# Tuning a nanobody against Thermotoga maritima glucokinase

Target, glucokinase from Thermotoga maritima: MPKLKLIGVDLGGTTFSVGLVSEDGKILKKVTRDTLVENGKEDVIRRIAETILEVSDGEEAPYVGIGSPGSIDRENGIVRFSPNFPDWHNVPLTDELAKRTGKKVFLENDANAFVLGEKWFGAGRGHDHIVALTLGTGIGGGVVTHGYLLTGRDGIGAELGHVVVEPNGPMCNCGTRGCLEAVASATAIRRFLREGYKKYHSSLVYKLAGSPEKADAKHLFDAARQGDRFALMIRDRVVDALARAVAGYIHIFNPEIVIIGGGISRAGEILFGPLREKVVDYIMPSFVGTYEVVASPLVEDAGILGAASIIKERIGG

Starting nanobody: EVQLVESGGGLVQPGGSLRLSCAASGFTFSWYDMYWVRQAPGKGLEWVSEISTDSGYTKYPDSVKGRFTISRDNAKNTLYLQMNSLRPEDTAVYYCARESYDESSGEYTFDYRGQGTLVTVSS

Structure prediction before any mutation:
Amino acid sequence: MPKLKLIGVDLGGTTFSVGLVSEDGKILKKVTRDTLVENGKEDVIRRIAETILEVSDGEEAPYVGIGSPGSIDRENGIVRFSPNFPDWHNVPLTDELAKRTGKKVFLENDANAFVLGEKWFGAGRGHDHIVALTLGTGIGGGVVTHGYLLTGRDGIGAELGHVVVEPNGPMCNCGTRGCLEAVASATAIRRFLREGYKKYHSSLVYKLAGSPEKADAKHLFDAARQGDRFALMIRDRVVDALARAVAGYIHIFNPEIVIIGGGISRAGEILFGPLREKVVDYIMPSFVGTYEVVASPLVEDAGILGAASIIKERIGG
Amino acid sequence: EVQLVESGGGLVQPGGSLRLSCAASGFTFSWYDMYWVRQAPGKGLEWVSEISTDSGYTKYPDSVKGRFTISRDNAKNTLYLQMNSLRPEDTAVYYCARESYDESSGEYTFDYRGQGTLVTVSS
Repeated sequence: MPKLKLIGVDLGGTTFSVGLVSEDGKILKKVTRDTLVENGKEDVIRRIAETILEVSDGEEAPYVGIGSPGSIDRENGIVRFSPNFPDWHNVPLTDELAKRTGKKVFLENDANAFVLGEKWFGAGRGHDHIVALTLGTGIGGGVVTHGYLLTGRDGIGAELGHVVVEPNGPMCNCGTRGCLEAVASATAIRRFLREGYKKYHSSLVYKLAGSPEKADAKHLFDAARQGDRFALMIRDRVVDALARAVAGYIHIFNPEIVIIGGGISRAGEILFGPLREKVVDYIMPSFVGTYEVVASPLVEDAGILGAASIIKERIGG
Repeated sequence: EVQLVESGGGLVQPGGSLRLSCAASGFTFSWYDMYWVRQAPGKGLEWVSEISTDSGYTKYPDSVKGRFTISRDNAKNTLYLQMNSLRPEDTAVYYCARESYDESSGEYTFDYRGQGTLVTVSS
């Protein structure tokens, strides 16, 4: 029997990517295009469909998985609302793409797609109890429990980035204060570095970045490795926030593995060493030794692989 | 809610000393730079001291440098101001504040919520 290829669509506000993926998670072809949200939703949908057909030309690939930011209705393939697409209101995305491509299209939220990508292709393989976080511009999360994606009553469960870790802390874009996202995201780190420049302009972070406007998580962790006091202060705040959140997930979900992806996870042991130690400070003794905390192995390909994994989840393994 | 409760003020003669305390609650004290500010009768707010989260950085305006010392105890969520060689012009209501940054203006603001503590330096 011919092996079917999978099509994964990683839909973002700035760019979208379409990948042709083997059943074992190899990206065989990838095309990235500007989303061009300003041209309107019909143009975006048309260009996604054209790119799907381009990537799958000459291939047996009847299924498409699409990971989208925002609130989705996965049963009907509808994007209800996304802050990345202000004019998108109840867009029947899977139907519109199916019509244009002749393929069966499945939709999932991008953070849930990430945990599915880990389950099928990443560090979650062989595990039935997975917590995953992606630390990027925001913080997305997903949970697999008893082998199944946790979606909640209304399909909006597992908003792991919005647990409160700092009472009356920094403002979060969700409208509350002190969410994990407001402290530990790439956006939060850039904000701390921009805010800190007036007082801490002699920090190695700014020398590495060349200016406060260019300072980001990479400069933070490079400086922290070299013992920079300001960098270590911010790193410790990020670690404490993550540890509090992860401890909560451990208590609630009793996971076998906690997987952390996104650009910040590339920091390595300057982040993960202190994080693993600090998590122990916040958990009940009965949970010590029951979990692992690891970086995602999927790196740049996580979006496409997550989207492709939606197919495996919906039609079985 | 954020609470900052100042204490330790009083009447003191010129050349005297006082130690102010600020009890903080409702937020993670150790993650915020902290300030003392004061308001003399009929005047606006004046910054008088600043301390970083780990106490590794302190700063004072020339008007109090060498006479005032800010410190903090993160385990007790408490900020201190040791004021020595007090002068009549130090008479003011003293407030502690946590650092706030207004992204829209690019300006630091002082997030103070307490009633302050009155210091009167007079013969």

Numbering is sequential along each chain and follows no antibody scheme. The site combines charged helices with loops bearing target Glu166, Pro167, Asn168 and Arg177. At the start, binder Asp33, Glu50 and Glu99 form salt bridges with target Lys199, while binder Trp31 rests against target Glu166, Asp236, Arg237 and Asp240.

All structures and effects described here come from computation, not from experiment. Substitutions are always in the binder, and each candidate is built from and compared with the incumbent, the best design so far.

## 1. S30R+D33Y+S100D

Asp33 in CDR1 pairs with target Lys199, while Ser30 (CDR1) and Ser100 (CDR3) have no stable partners. The candidate is predicted to diminish binding sharply, and the starting design stays.

No reliable binding pose emerges, so new contacts cannot be assigned. Removing an acid from beside Lys199 is a plausible cause, although the other substitutions may contribute.

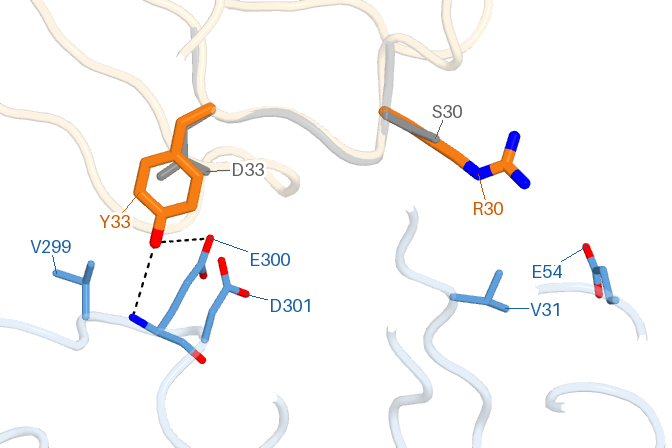
D33Y and S30R, with the old binder overlaid on the new pose, old side chains in gray, new ones in orange, and target Val31, Glu54, Val299, Glu300 and Asp301 in blue. In every panel, a dashed line is a polar contact in that particular model; a bond that most other predictions lack is treated as absent in the text.

## 2. T53W

Thr53 in CDR2 lies against target Met233. Tryptophan here is predicted to greatly diminish binding and is dropped.

The complex again cannot be modelled with confidence. The large, rigid indole probably does not fit the space beside Met233.

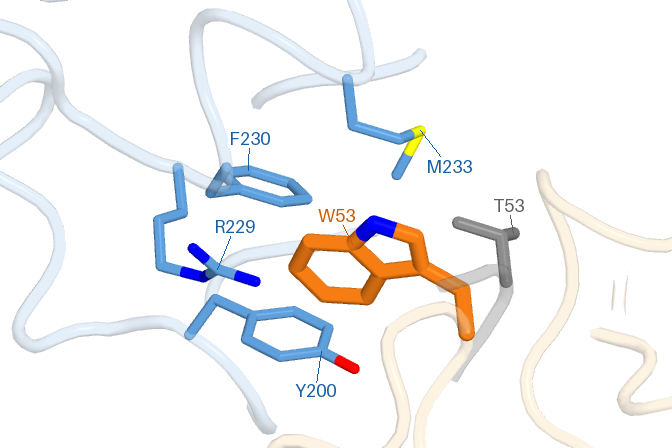
T53W with target Tyr200, Arg229, Phe230 and Met233.

## 3. S30R+T53I+S100W

Of the original residues, only Thr53 has a steady partner, target Met233. Together the substitutions are predicted to boost binding, making this the incumbent.

Ile53 keeps the Met233 contact and Trp100 leans on target Arg177. Arg30 sits near the like-charged target Lys278. Binder Glu103 loses its salt bridge to target Arg194 but also leaves the like-charged Glu195. Better hydrophobic packing may explain the gain, though no single substitution can be credited.

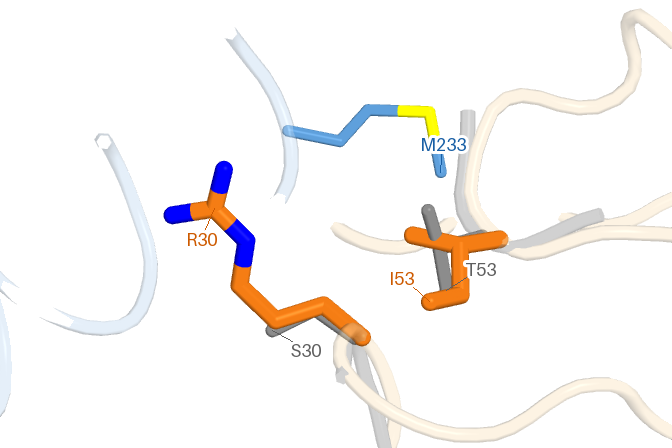
T53I and S30R with target Met233.

## 4. T28I

Thr28 in CDR1 only grazes target Glu166 and Pro167. Predicted binding is essentially unchanged, so candidate 3 stands.

Ile28 packs against both residues, and binder Trp31 gains hydrogen bonds to target Arg237 and Asp240. Binder Trp100 loses target Arg177, however, and the changes may cancel.

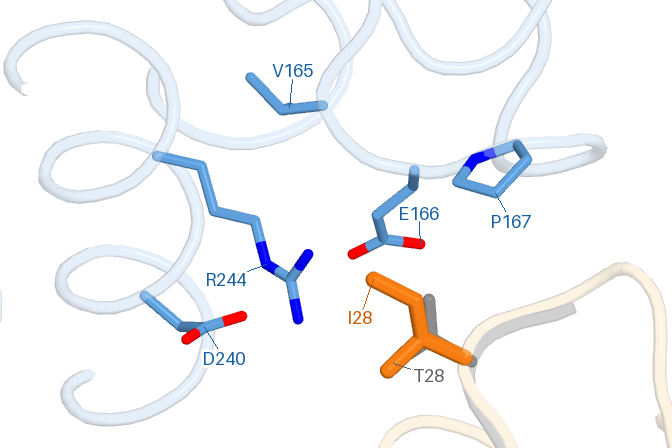
T28I with target Val165, Glu166, Pro167, Asp240 and Arg244.

## 5. Y57E+W100Y

Tyr57 in CDR2 rests on target Lys199, and Trp100 on target Arg177. This pair leaves predicted binding about level and is not kept.

Tyr100 preserves the packing and adds a hydrogen bond to Arg177. Glu57 hardly reaches Lys199 despite its complementary charge. Lost packing there may offset the gains, which include a salt bridge from binder Glu103 to target Arg191.

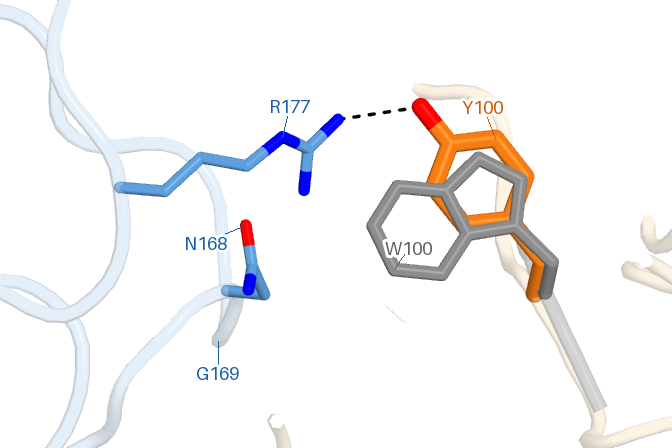
W100Y with target Asn168, Gly169 and Arg177.

## 6. T28I+W100D+Y112H

Thr28 brushes target Glu166 and Pro167, Trp100 contacts target Arg177, and Tyr112 in CDR3 has no lasting partner. The combination is predicted to boost binding, and all three substitutions carry forward.

Ile28 settles against Glu166 and Pro167, while neither Asp100 nor His112 holds a contact. Binder Glu103 regains its salt bridge with target Arg194. Since T28I alone is neutral, the gain appears to need at least one CDR3 substitution. Asp100 might suit the nearby positive charge, but the contacts leave this open.

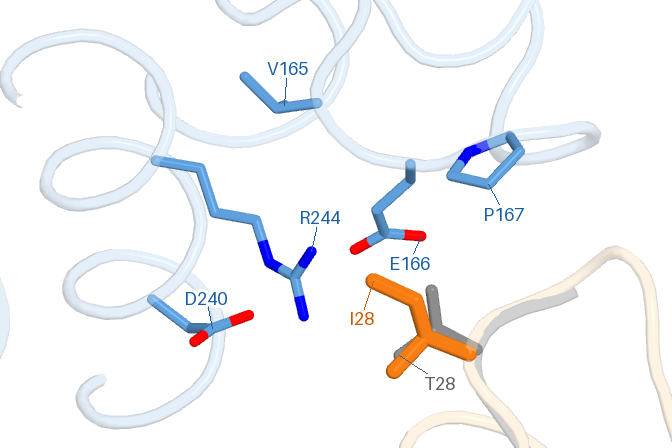
T28I beside target Val165, Glu166 and Pro167, with Asp240 and Arg244 also drawn.

## 7. K59E

Lys59 in CDR2 makes no persistent contact with the target. Reversing its charge is predicted to diminish binding, though with some doubt, and candidate 6 remains.

Glu59 is likewise unpaired. Binder Tyr57 comes off target Lys199, while binder Glu50 gains packing there. Any penalty seems indirect.

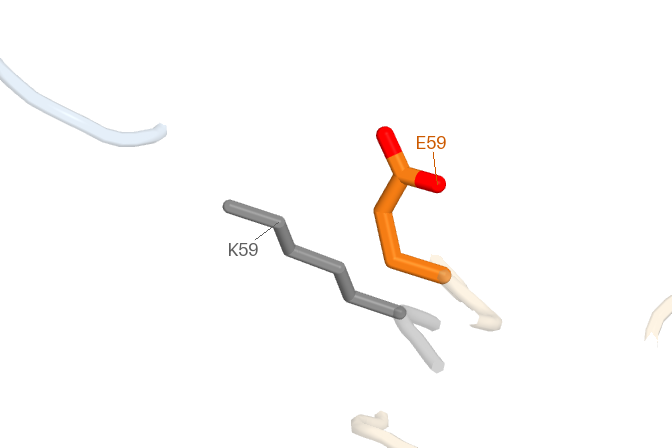
K59E, with no target residue close enough to draw.

## 8. I28T+K59E+H112Y

Ile28 sits against target Glu166 and Pro167; Lys59 and His112 lack steady partners. These substitutions are predicted to diminish binding and are discarded.

Thr28 only skims the loop, Glu59 stays unpaired, and Tyr112 hydrogen-bonds to target Arg177. Binder Glu103 also loses target Arg194. That loss and the looser loop packing may outweigh the new hydrogen bond.

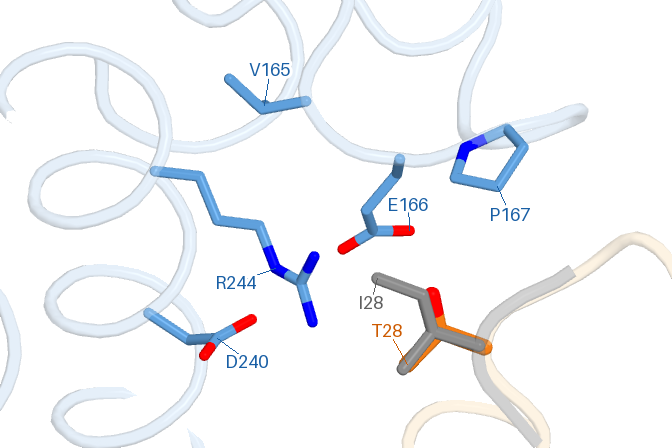
I28T with target Val165, Glu166, Pro167, Asp240 and Arg244.

## 9. I53M+K59E+S105T

Ile53 touches target Met233, whereas Lys59 and Ser105 (CDR3) hold no target contact. The set is predicted to boost binding slightly and becomes the incumbent.

Met53 also packs against Met233, and Glu59 and Thr105 remain free. A flexible, unbranched hydrophobic chain may adapt better to this patch, but I53M is not isolated here.

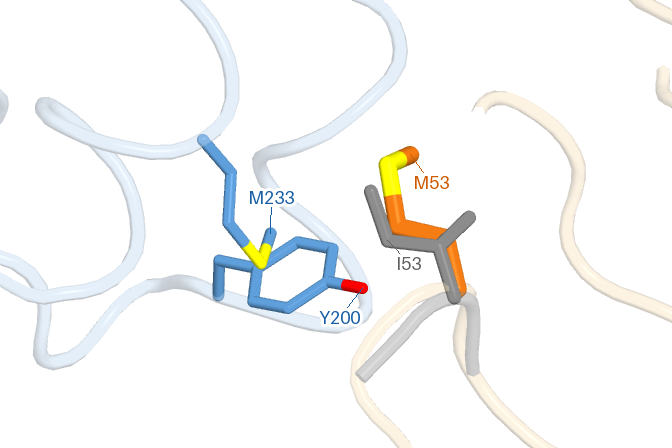
I53M with target Tyr200 and Met233.

## 10. Y101R+S104E+H112Y

In CDR3, Tyr101 lies on target Glu195, while Ser104 and His112 have no stable partners. The candidate is predicted to diminish binding a little, leaving candidate 9 in place.

Arg101 contacts Glu195 without forming a salt bridge, Glu104 finds no partner, and Tyr112 packs and hydrogen-bonds with target Arg177. Binder Arg30 and Trp31 both lose contact with target Asp240, which may cancel those gains.

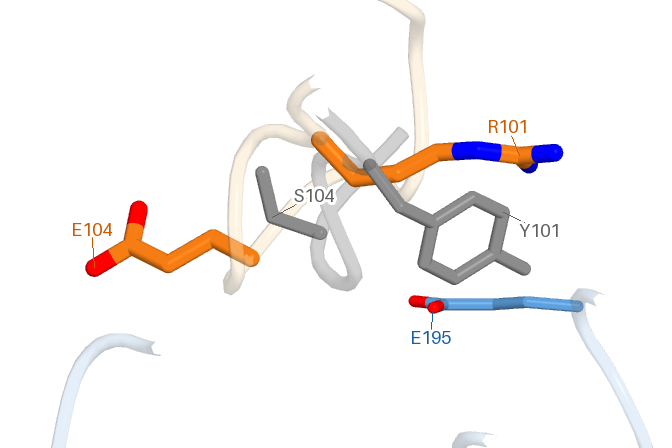
Y101R and S104E with target Glu195.

## 11. G26M+Y32Q

In CDR1, the Gly26 backbone hydrogen-bonds to target Asn168, and Tyr32 to target Glu166 and Arg237. Replacing both is predicted to diminish binding, so the incumbent holds.

Met26 retains the backbone bond, but Gln32 merely grazes Arg237. Glutamine is polar yet shorter and more flexible than tyrosine, so the lost hydrogen bonds are the likelier cause. A cost from replacing glycine cannot be excluded.

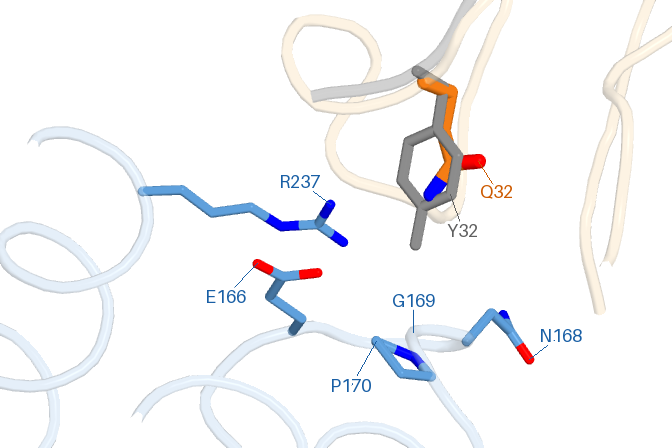
Y32Q with target Glu166, Asn168, Gly169, Pro170 and Arg237.

## 12. M53I+D100E+T105S

Met53 meets target Met233; Asp100 and Thr105 make no sustained contact. Taken together, the substitutions are predicted to diminish binding, and none is retained.

Ile53 still touches Met233, Ser105 stays free, and the longer Glu100 forms a salt bridge with target Arg177. However, binder Tyr32, Glu50 and Asp54 lose polar links to target Glu166, Lys199 and Arg229, respectively. The new ion pair apparently does not repay those losses.

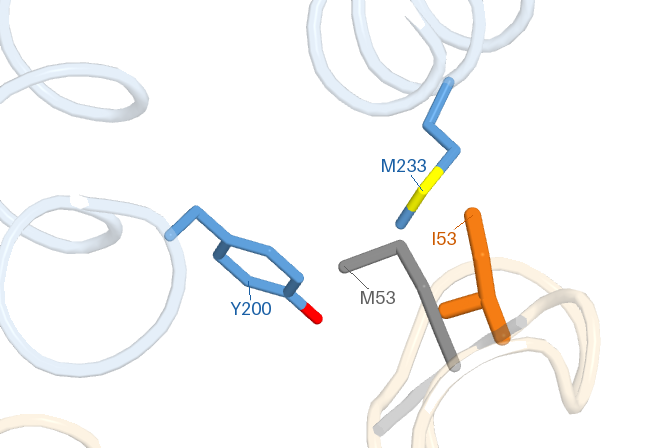
M53I with target Tyr200 and Met233.

## 13. M53T+T105S+H112Y

Met53 contacts target Met233, with Thr105 and His112 unpaired. Restoring the starting residues is predicted to diminish binding, and candidate 9 stays.

Thr53 makes only glancing contact with target Tyr200 and Met233, as does Tyr112 with target Arg177. Ser105 has no partner. Reduced hydrophobic packing is a reasonable explanation, even though binder Asp100 gains a salt bridge to Arg177.

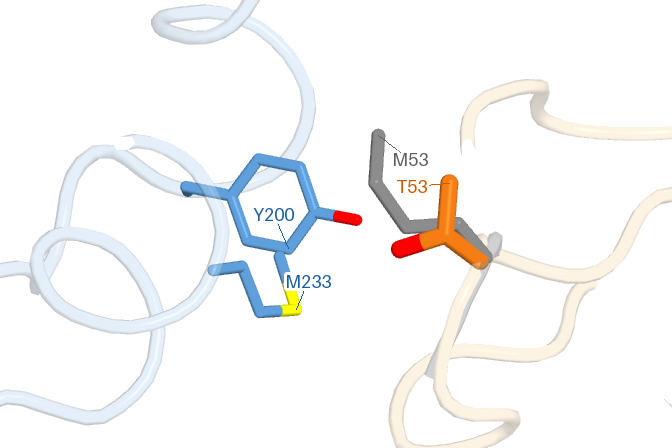
M53T with target Tyr200 and Met233.

## 14. T105S

Thr105 in CDR3 has no regular target partner. Serine makes no appreciable difference to predicted binding and is not adopted.

Ser105 is equally free. Some polar contacts shift elsewhere, but the methyl group seems dispensable. This suggests that the losses in candidates 12 and 13 stem from their other substitutions.

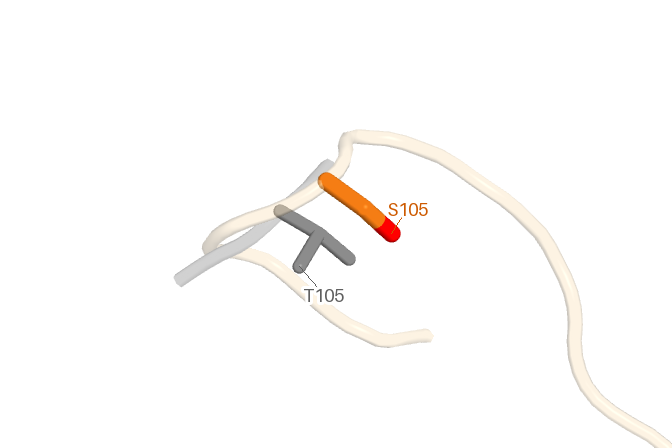
T105S, with no target residue near enough to show.

## The resulting design

Candidate 9 is the best overall: EVQLVESGGGLVQPGGSLRLSCAASGFIFRWYDMYWVRQAPGKGLEWVSEISMDSGYTEYPDSVKGRFTISRDNAKNTLYLQMNSLRPEDTAVYYCAREDYDESTGEYTFDHRGQGTLVTVSS

Relative to the start it carries T28I+S30R+T53M+K59E+S100D+S105T+Y112H, which together are predicted to boost binding greatly. Its interface is modelled with moderate confidence.

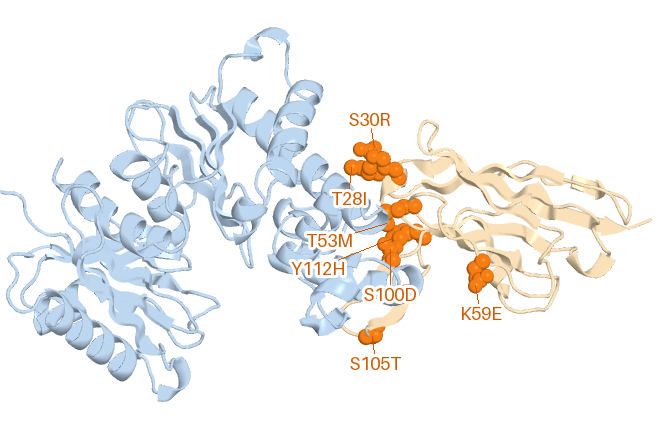
The whole final complex, with the target pale blue, the binder pale orange, and side chains that differ from the start as orange spheres.

## What the target wants from a binder

The predictions favor acidic side chains facing the target's basic helices. Binder Asp33, Glu50 and Glu99 surround target Lys199, binder Asp54 pairs with target Arg229, and binder Glu103 with target Arg191 and Arg194. Aromatic residues accompany them: binder Trp31 on target Asp236, Arg237 and Asp240, Tyr32 bonding to target Glu166 and Arg237, Tyr57 on target Lys199, and Tyr101 on target Glu195. These are retained features whose individual contributions are untested.

Binder position 53 appears to want a medium-sized hydrophobic side chain, methionine or isoleucine, against target Met233. Isoleucine at 28 covers target Glu166 and Pro167, though it brings no predicted gain alone. Arg30, Asp100 and His112 belong to favored combinations, and position 105 accepts serine or threonine.

The predictions argue most clearly against tryptophan at 53, and also disfavor combinations that remove Asp33 or Tyr32. Reaching for target Arg177 from position 100 or 112 gives no consistent predicted benefit, so a new contact there should be weighed against what the rest of the interface loses.